# Nanobody variants against a Verrucomicrobiales cytoplasmic protein

The target was a cytoplasmic protein from Verrucomicrobiales: MEFAEIDREQWRQIYEDLCVYRMPFGKYKGLLLVALPDEYLMWFKDKGFPTGRLGELMTFVYEVKMAGAAEVFDPIRRAEHTQAELKKKKR

The starting nanobody, numbered sequentially along its chain, was: QLQLVESGGGLVQAGGSMRLSCAASGSISTNNGGWHRQAPGKQRELVAAILDGKIIRDDSVKGRFTISRDNTKNTVYLQMNSLKVEDTAVYYCARFILGPGGGKQYWGQGTQVTVSS

A model of the two together, with the target as the first chain:
């Protein structure tokens, strides 16, 4: 069975967006999409993801997690943690 | 208790082929999965993943490795062709499994792939 392969440019664009795009509403407003809890993403899968880029990115995060590949987001998570720690130390 | 069982590893000459299997030993809701590898002294990296209707594949294995699944056996496969010495690593499968308390990512124990020149 053949699946569509995500090409290099599409992957790069998604990854760059995930570095900065934050949940704009709801219980986890302000979190990077990769930081959303799994059960929250599963709820959106069941109800329907938002339209537009937000929904596309949330769908991608969900699908990667469902494939057991969430480690691809580790650099984004590490960068977010480091920034938060640096902000605390600057104060 | 759910377990992921990798099989198919071993020693192979450069240019050869090998097929890895990742079978789930319990009930699961999806046959999506990913293969990762960790070479000595390096960080574990994603090799390929099969998503719902999509695949991701690291550029270094494009054209050589193919990920696939058999839903009737709850198994995800990694077909590795044209193997190179630099493909030598412990290969791990990972899958995300839904359960009563939510979902959880599971890892296999790892299978050694050694490519000799």
């Amino acid at each position: 069975m053949e699946f569509a392969e995500i090409d290099r440019e599409q992957w790069r664009q998604i990854y760059e967006d995930l570095c900065v795009y934050r949940m704009p509403f709801g219980k986890y407003k302000g979190l990077l999409l990769v930081a959303l809890p799994d059960e929250y993403l599963m709820w959106f899968k069941d109800k329907g993801f938002p339209t537009g880029r937000l929904g596309e990115l949330m769908t991608f995060v969900y699908e990667v997690k469902m494939a057991g590949a969430a480690e691809v987001f580790d650099p984004i998570r590490r960068a977010e943690h480091t920034q938060a720690e640096l902000k605390k130390k600057k104060r | 208790q759910l377990q992921l069982v990798e099989s198919g590893g071993g020693l192979v000459q450069a240019g050869g082929s090998m097929r890895l299997s990742c079978a789930a030993s319990g009930s699961i809701s999806t046959n999506n999965g990913g293969w990762h590898r960790q070479a000595p002294g390096k960080q574990r990296e994603l090799v390929a993943a099969i998503l719902d209707g999509k695949i991701i594949r690291d550029d270094s294995v494009k054209g050589r490795f193919t990920i696939s699944r058999d839903n009737t056996k709850n198994t995800v496969y990694l077909q590795m062709n044209s193997l190179k010495v630099e493909d030598t690593a412990v290969y791990y499968c990972a899958r995300f499994i839904l359960g009563p308390g939510g979902g959880k990512q599971y890892w296999g124990q790892g299978t050694q792939v050694t490519v000799s020149s």

All structures and effects on binding described here were computed predictions, and none was measured.

## R95Y

R95Y was flagged as probably binding more loosely than the starting design in the prediction. The binder's R95, in CDR3, only grazed target G68, and the tyrosine variant could not be placed reliably on the target. So marginal a contact did not explain the loss.

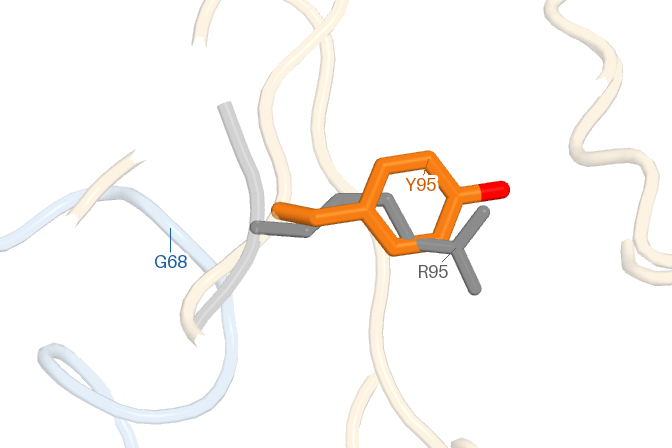
R95Y near target G68, with the old side chain in gray, the new one in orange and the target in blue. Only one of the repeated predictions is pictured each time, with dashes for its possible hydrogen bonds; the text follows the consensus of the predictions, so the two can differ.

## A94L

The bottom line on A94L was poorer predicted binding. A94, in the binder's CDR3, rested against target G68, a loop residue between helical stretches. Leucine left no dependable pose, which suggested too little room for a larger side chain.

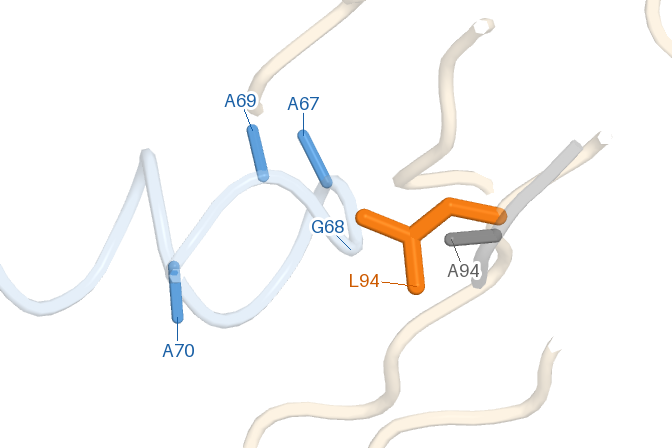
A94L laid onto the earlier design's pose, with target A67, G68, A69 and A70.

## R57Y

Judged against the best design so far, still the start, the R57Y variant's predicted hold was looser. In CDR2, the binder's R57 lay against target E5 and formed a salt bridge with it. The variant's placement was uncertain, plausibly because tyrosine cannot supply that charge pairing.

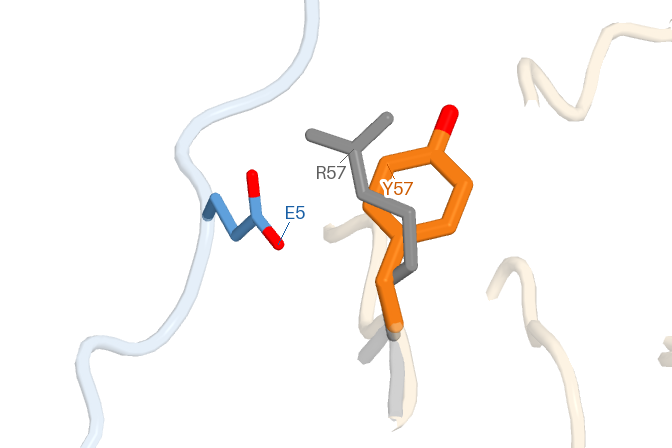
R57Y laid onto the earlier design's pose, beside target E5.

## I55T

With I55T, engagement with the target was predicted to be preserved. The binder's I55, in CDR2, touched target F3 and E5 and made backbone hydrogen bonds with A4 and I6. Threonine kept all but the E5 contact, while binder N32 gained packing against target M66, and binder D59 against target R8. Backbone bonds need no particular side chain, which may explain the tolerance. The change was not kept.

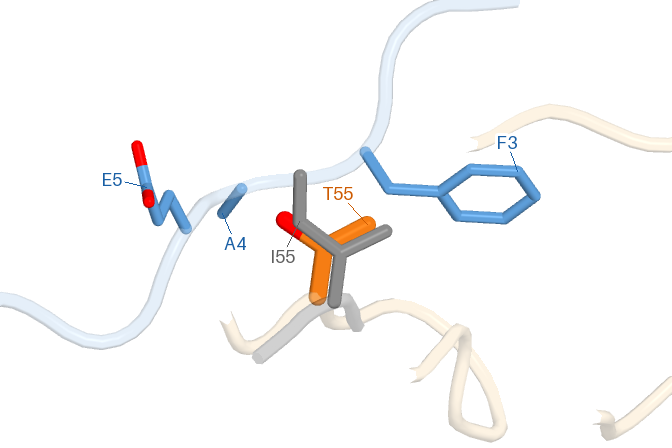
I55T with target F3, A4 and E5.

## G34I

The prediction flagged G34I as probably looser than the best design so far. The binder's G34, in CDR1, was hydrogen-bonded backbone to backbone with target A67. Isoleucine gave no trustworthy arrangement, and its branched bulk may have blocked the close approach that glycine allowed.

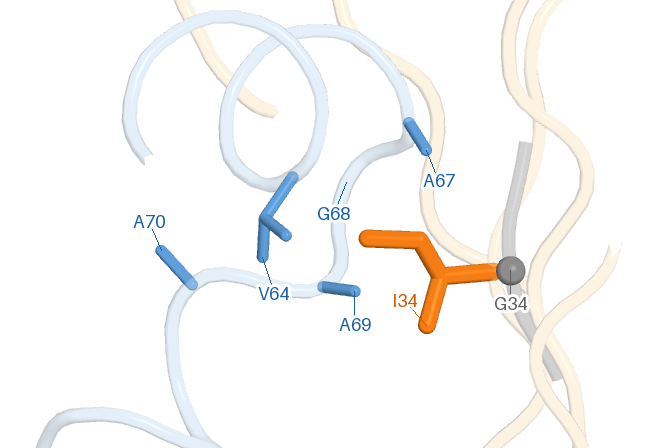
G34I laid onto the earlier design's pose, with target V64 and A67 through A70.

## L51F

For L51F, the computed verdict was poorer binding. The binder's L51, in CDR2, nestled against E63 and V64 on a target helix. With phenylalanine the complex was not confidently modelled, perhaps because a rigid ring fitted that surface less well than leucine.

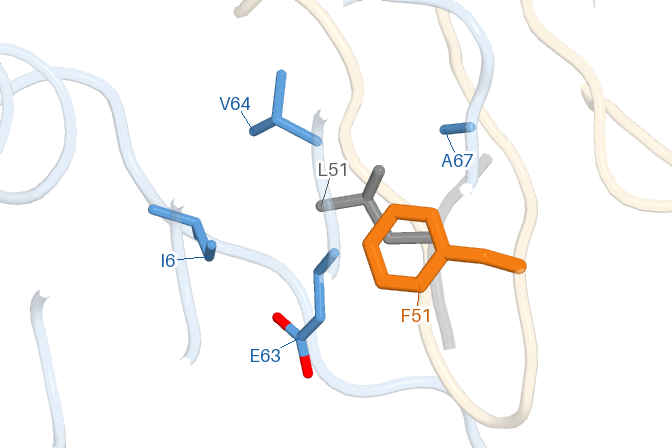
L51F among target I6, E63, V64 and A67.

## L98Y

Compared with the best design so far, the L98Y variant's modelled grip was neither firmer nor looser. Leucine and tyrosine at this binder CDR3 position both leaned on M42 in a target helix. The ring apparently fitted without adding anything useful, and leucine stayed.

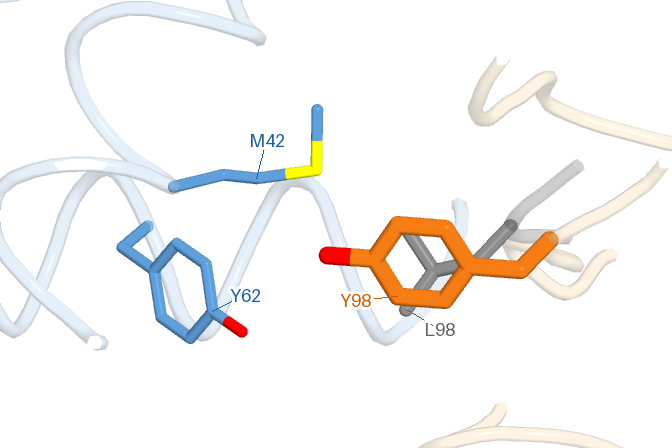
L98Y near target M42 and Y62.

## I50F

A binder carrying I50F was expected to engage the target less well. Its I50, in CDR2, sat against F3 in the target's N-terminal loop. Aromatic rings can stack favorably, but no reliable pose emerged, so the available space may have suited isoleucine better.

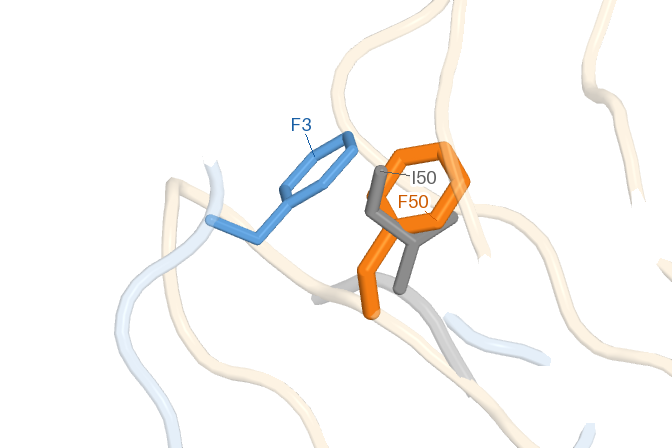
I50F beside target F3.

## L51R

L51R was marked as a probable loss of predicted affinity. Arginine might in principle have paired with target E63, but it replaced the binder leucine that packed against E63 and V64, and the variant found no convincing placement. Nonpolar fit seemed to matter more here than complementary charge.

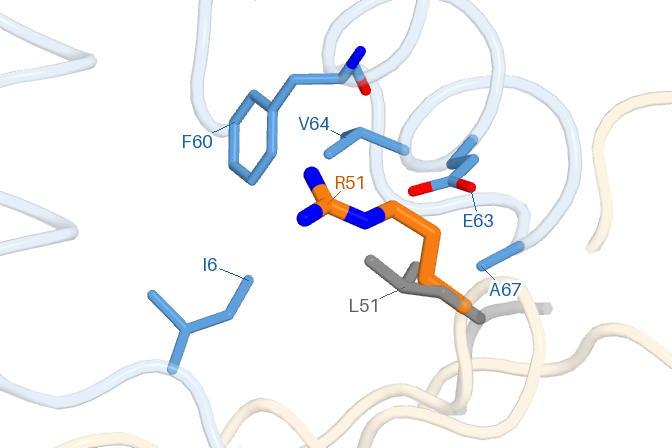
L51R laid onto the earlier design's pose, with target I6, F60, E63, V64 and A67.

## F96K

The upshot of F96K was improved predicted binding, and it became the best design so far. In the binder's CDR3, F96 had contacted target D38, M42, K65 and M66. Lysine gave up M42 but still lay along K65 and M66, adding a salt bridge to D38 and a backbone hydrogen bond with M66. Its long chain and charged tip probably suited this partly nonpolar, partly acidic patch, despite the nearby positive charge of target K65.

Elsewhere, binder N32 gained a hydrogen bond to the target's E63 backbone and packing against M66, and binder L98 reached target D38. Binder R44 and W107 lost their contacts with target E71.

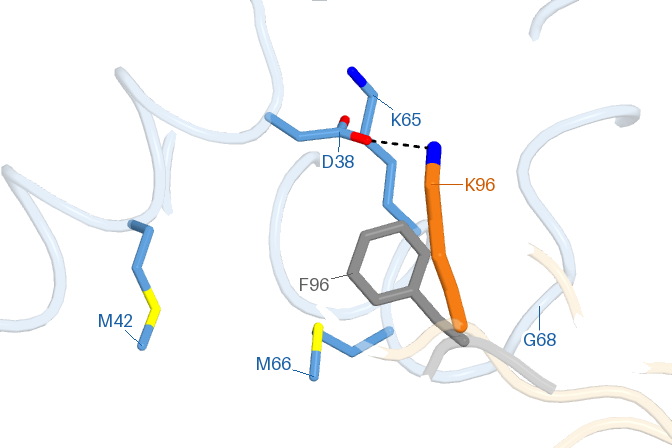
F96K with target D38, M42, K65, M66 and G68.

## I55W

Set against the F96K design, the I55W variant's predicted hold was about the same, and the change was dropped. Tryptophan retained the contact with target F3 and the backbone bonds to A4 and I6, and also touched E5. Neighboring binder I56 traded target F60 for I6. As with threonine, the backbone pairing seemed to count for more than the side chain.

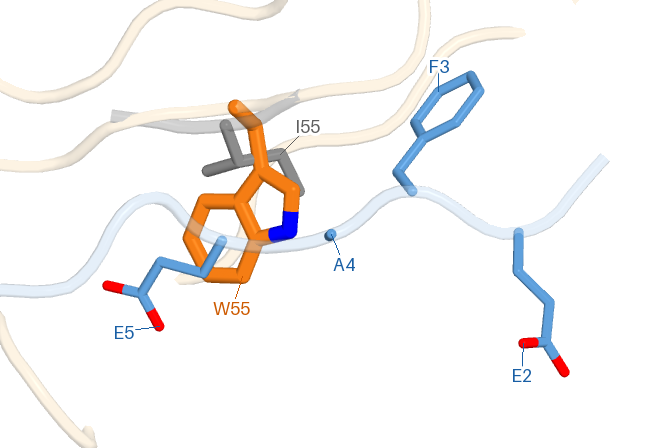
I55W alongside target E2, F3, A4 and E5.

## K54Y

With K54Y added, the binder was expected to retain its level of engagement. Its CDR2 lysine touched target I6, whereas tyrosine spread across A4, I6 and F60. Binder T30 gained contact with target M66, but binder L51 lost target F60. These shifts may have offset one another, and lysine stayed.

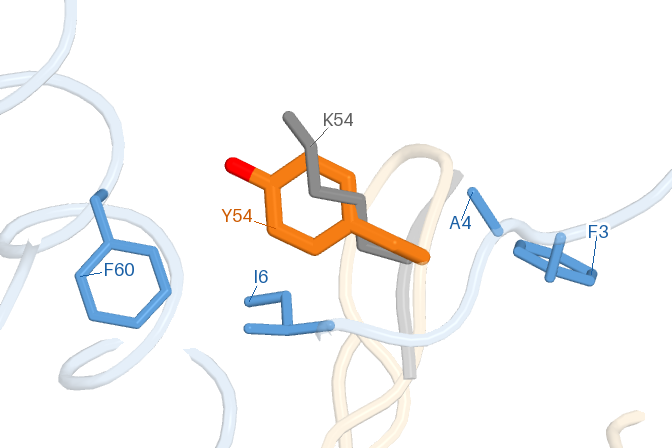
K54Y with target F3, A4, I6 and F60.

## G103S

G103S was flagged as probably tighter in the prediction than the best design so far, and was carried forward with F96K. The binder's G103, in CDR3, had bonded to target D38 through its backbone. Serine both hydrogen-bonded to D38 and packed against it, and a small hydroxyl side chain plausibly suited that carboxylate. Binder K96 also no longer sat close to the like charge of target K65, although binder G102 lost a backbone bond to target E39.

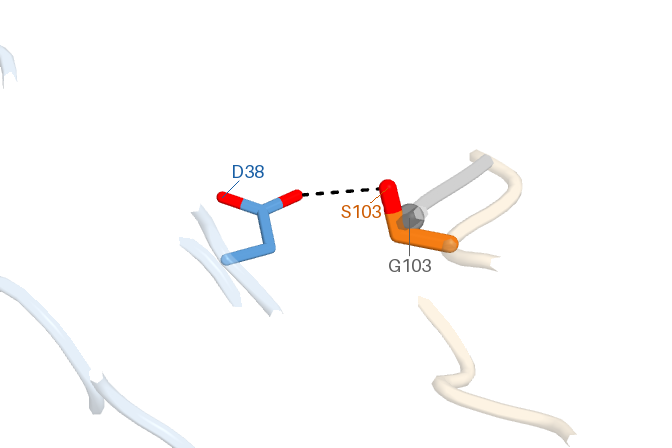
G103S beside target D38.

## A94L with F96K and G103S in place

The bottom line on A94L in this background was far poorer predicted binding. The binder's A94 now only brushed target A67 and G68, yet leucine again left the complex without a credible pose. Light contact apparently did not mean spare room.

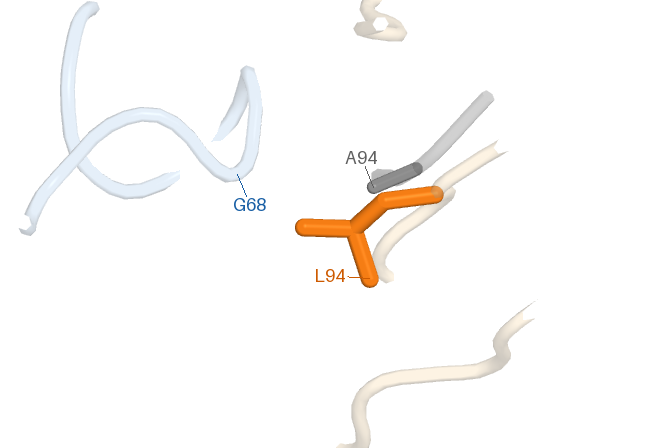
A94L near target G68.

## G33A

Relative to the best design so far, the G33A variant's computed hold was firmer, and the change was kept. Glycine and alanine at this binder CDR1 position both just skimmed target A67, so direct contact did not explain the gain. Adjacent binder N32 acquired a further hydrogen bond to target E63, possibly because alanine steadied the loop.

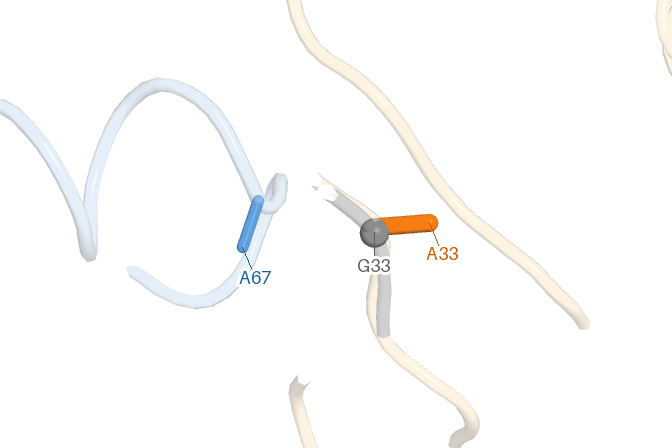
G33A next to target A67.

## A94D

On taking A94D, the binder was predicted to have severely impaired engagement. Aspartate, like alanine, made only glancing contact with target A67 and G68, while binder K96 lost its packing against target K65. That small shift hardly explained so large a drop. Confining a charge in a tight space without a partner was one possible cause.

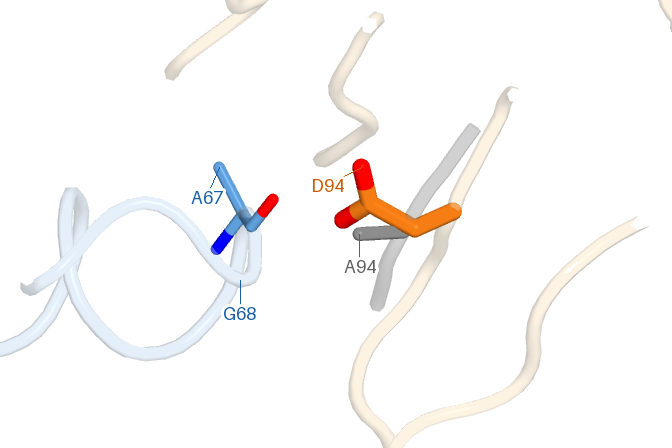
A94D with target A67 and G68.

## L51V

The modelling flagged L51V as probably much looser than the best design so far. Valine still met target E63 and V64 and added F60, while binder L46 and D52 gained packing against target E71 and E63, respectively. However, the binder's CDR2 lost backbone hydrogen bonds from D52 to target E63 and from G53 to target A4, along with R57's packing against target E5. The shorter, beta-branched side chain may have pulled the loop out of position.

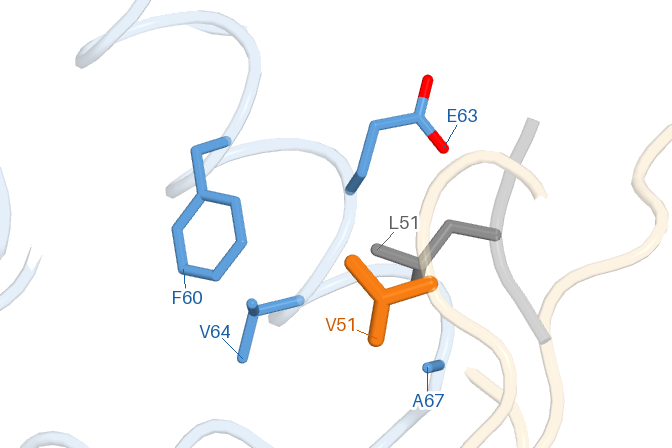
L51V among target F60, E63, V64 and A67.

## L51D

For L51D, the result was far poorer predicted binding. The binder leucine against target E63 and V64 gave way to a short, acidic side chain, and no reliable complex was obtained. Lost nonpolar packing and repulsion from E63 were both plausible contributors.

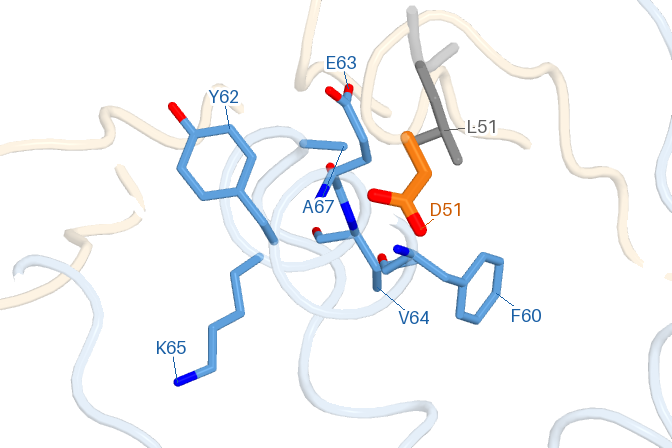
L51D laid onto the earlier design's pose, with target F60, Y62 through K65, and A67.

## G33A, F96K and G103S together

The best design overall carried G33A, F96K and G103S. It ranked far above the start in predicted binding, with moderate confidence in its modelled interface.

Its sequence was: QLQLVESGGGLVQAGGSMRLSCAASGSISTNNAGWHRQAPGKQRELVAAILDGKIIRDDSVKGRFTISRDNTKNTVYLQMNSLKVEDTAVYYCARKILGPGGSKQYWGQGTQVTVSS

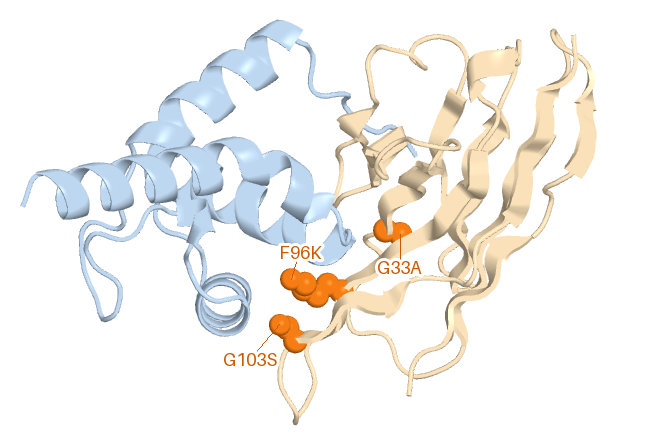
The whole final complex, with the target in pale blue, the binder in pale orange and the side chains that differ from the start as orange spheres.

The predictions favored a binder that met target D38 with polar CDR3 side chains: lysine at 96, which also packed along target K65 and M66, and serine at 103. Near target A67 and G68, they favored small, uncharged binder residues, namely alanine at 33 and 94 and glycine at 34. In CDR2, they favored isoleucine at 50 against target F3, leucine at 51 against E63 and V64, and arginine at 57 opposite E5, with the backbone paired to target A4 and I6.

Binder positions 54, 55 and 98 tolerated the replacements tried, without predicted benefit. The predictions argued against bulk at 34 or 94, negative charge at 94, and the aromatic replacements tried at 50, 57 and 95. At 51, aromatic, shorter, basic and acidic side chains all fared worse than leucine.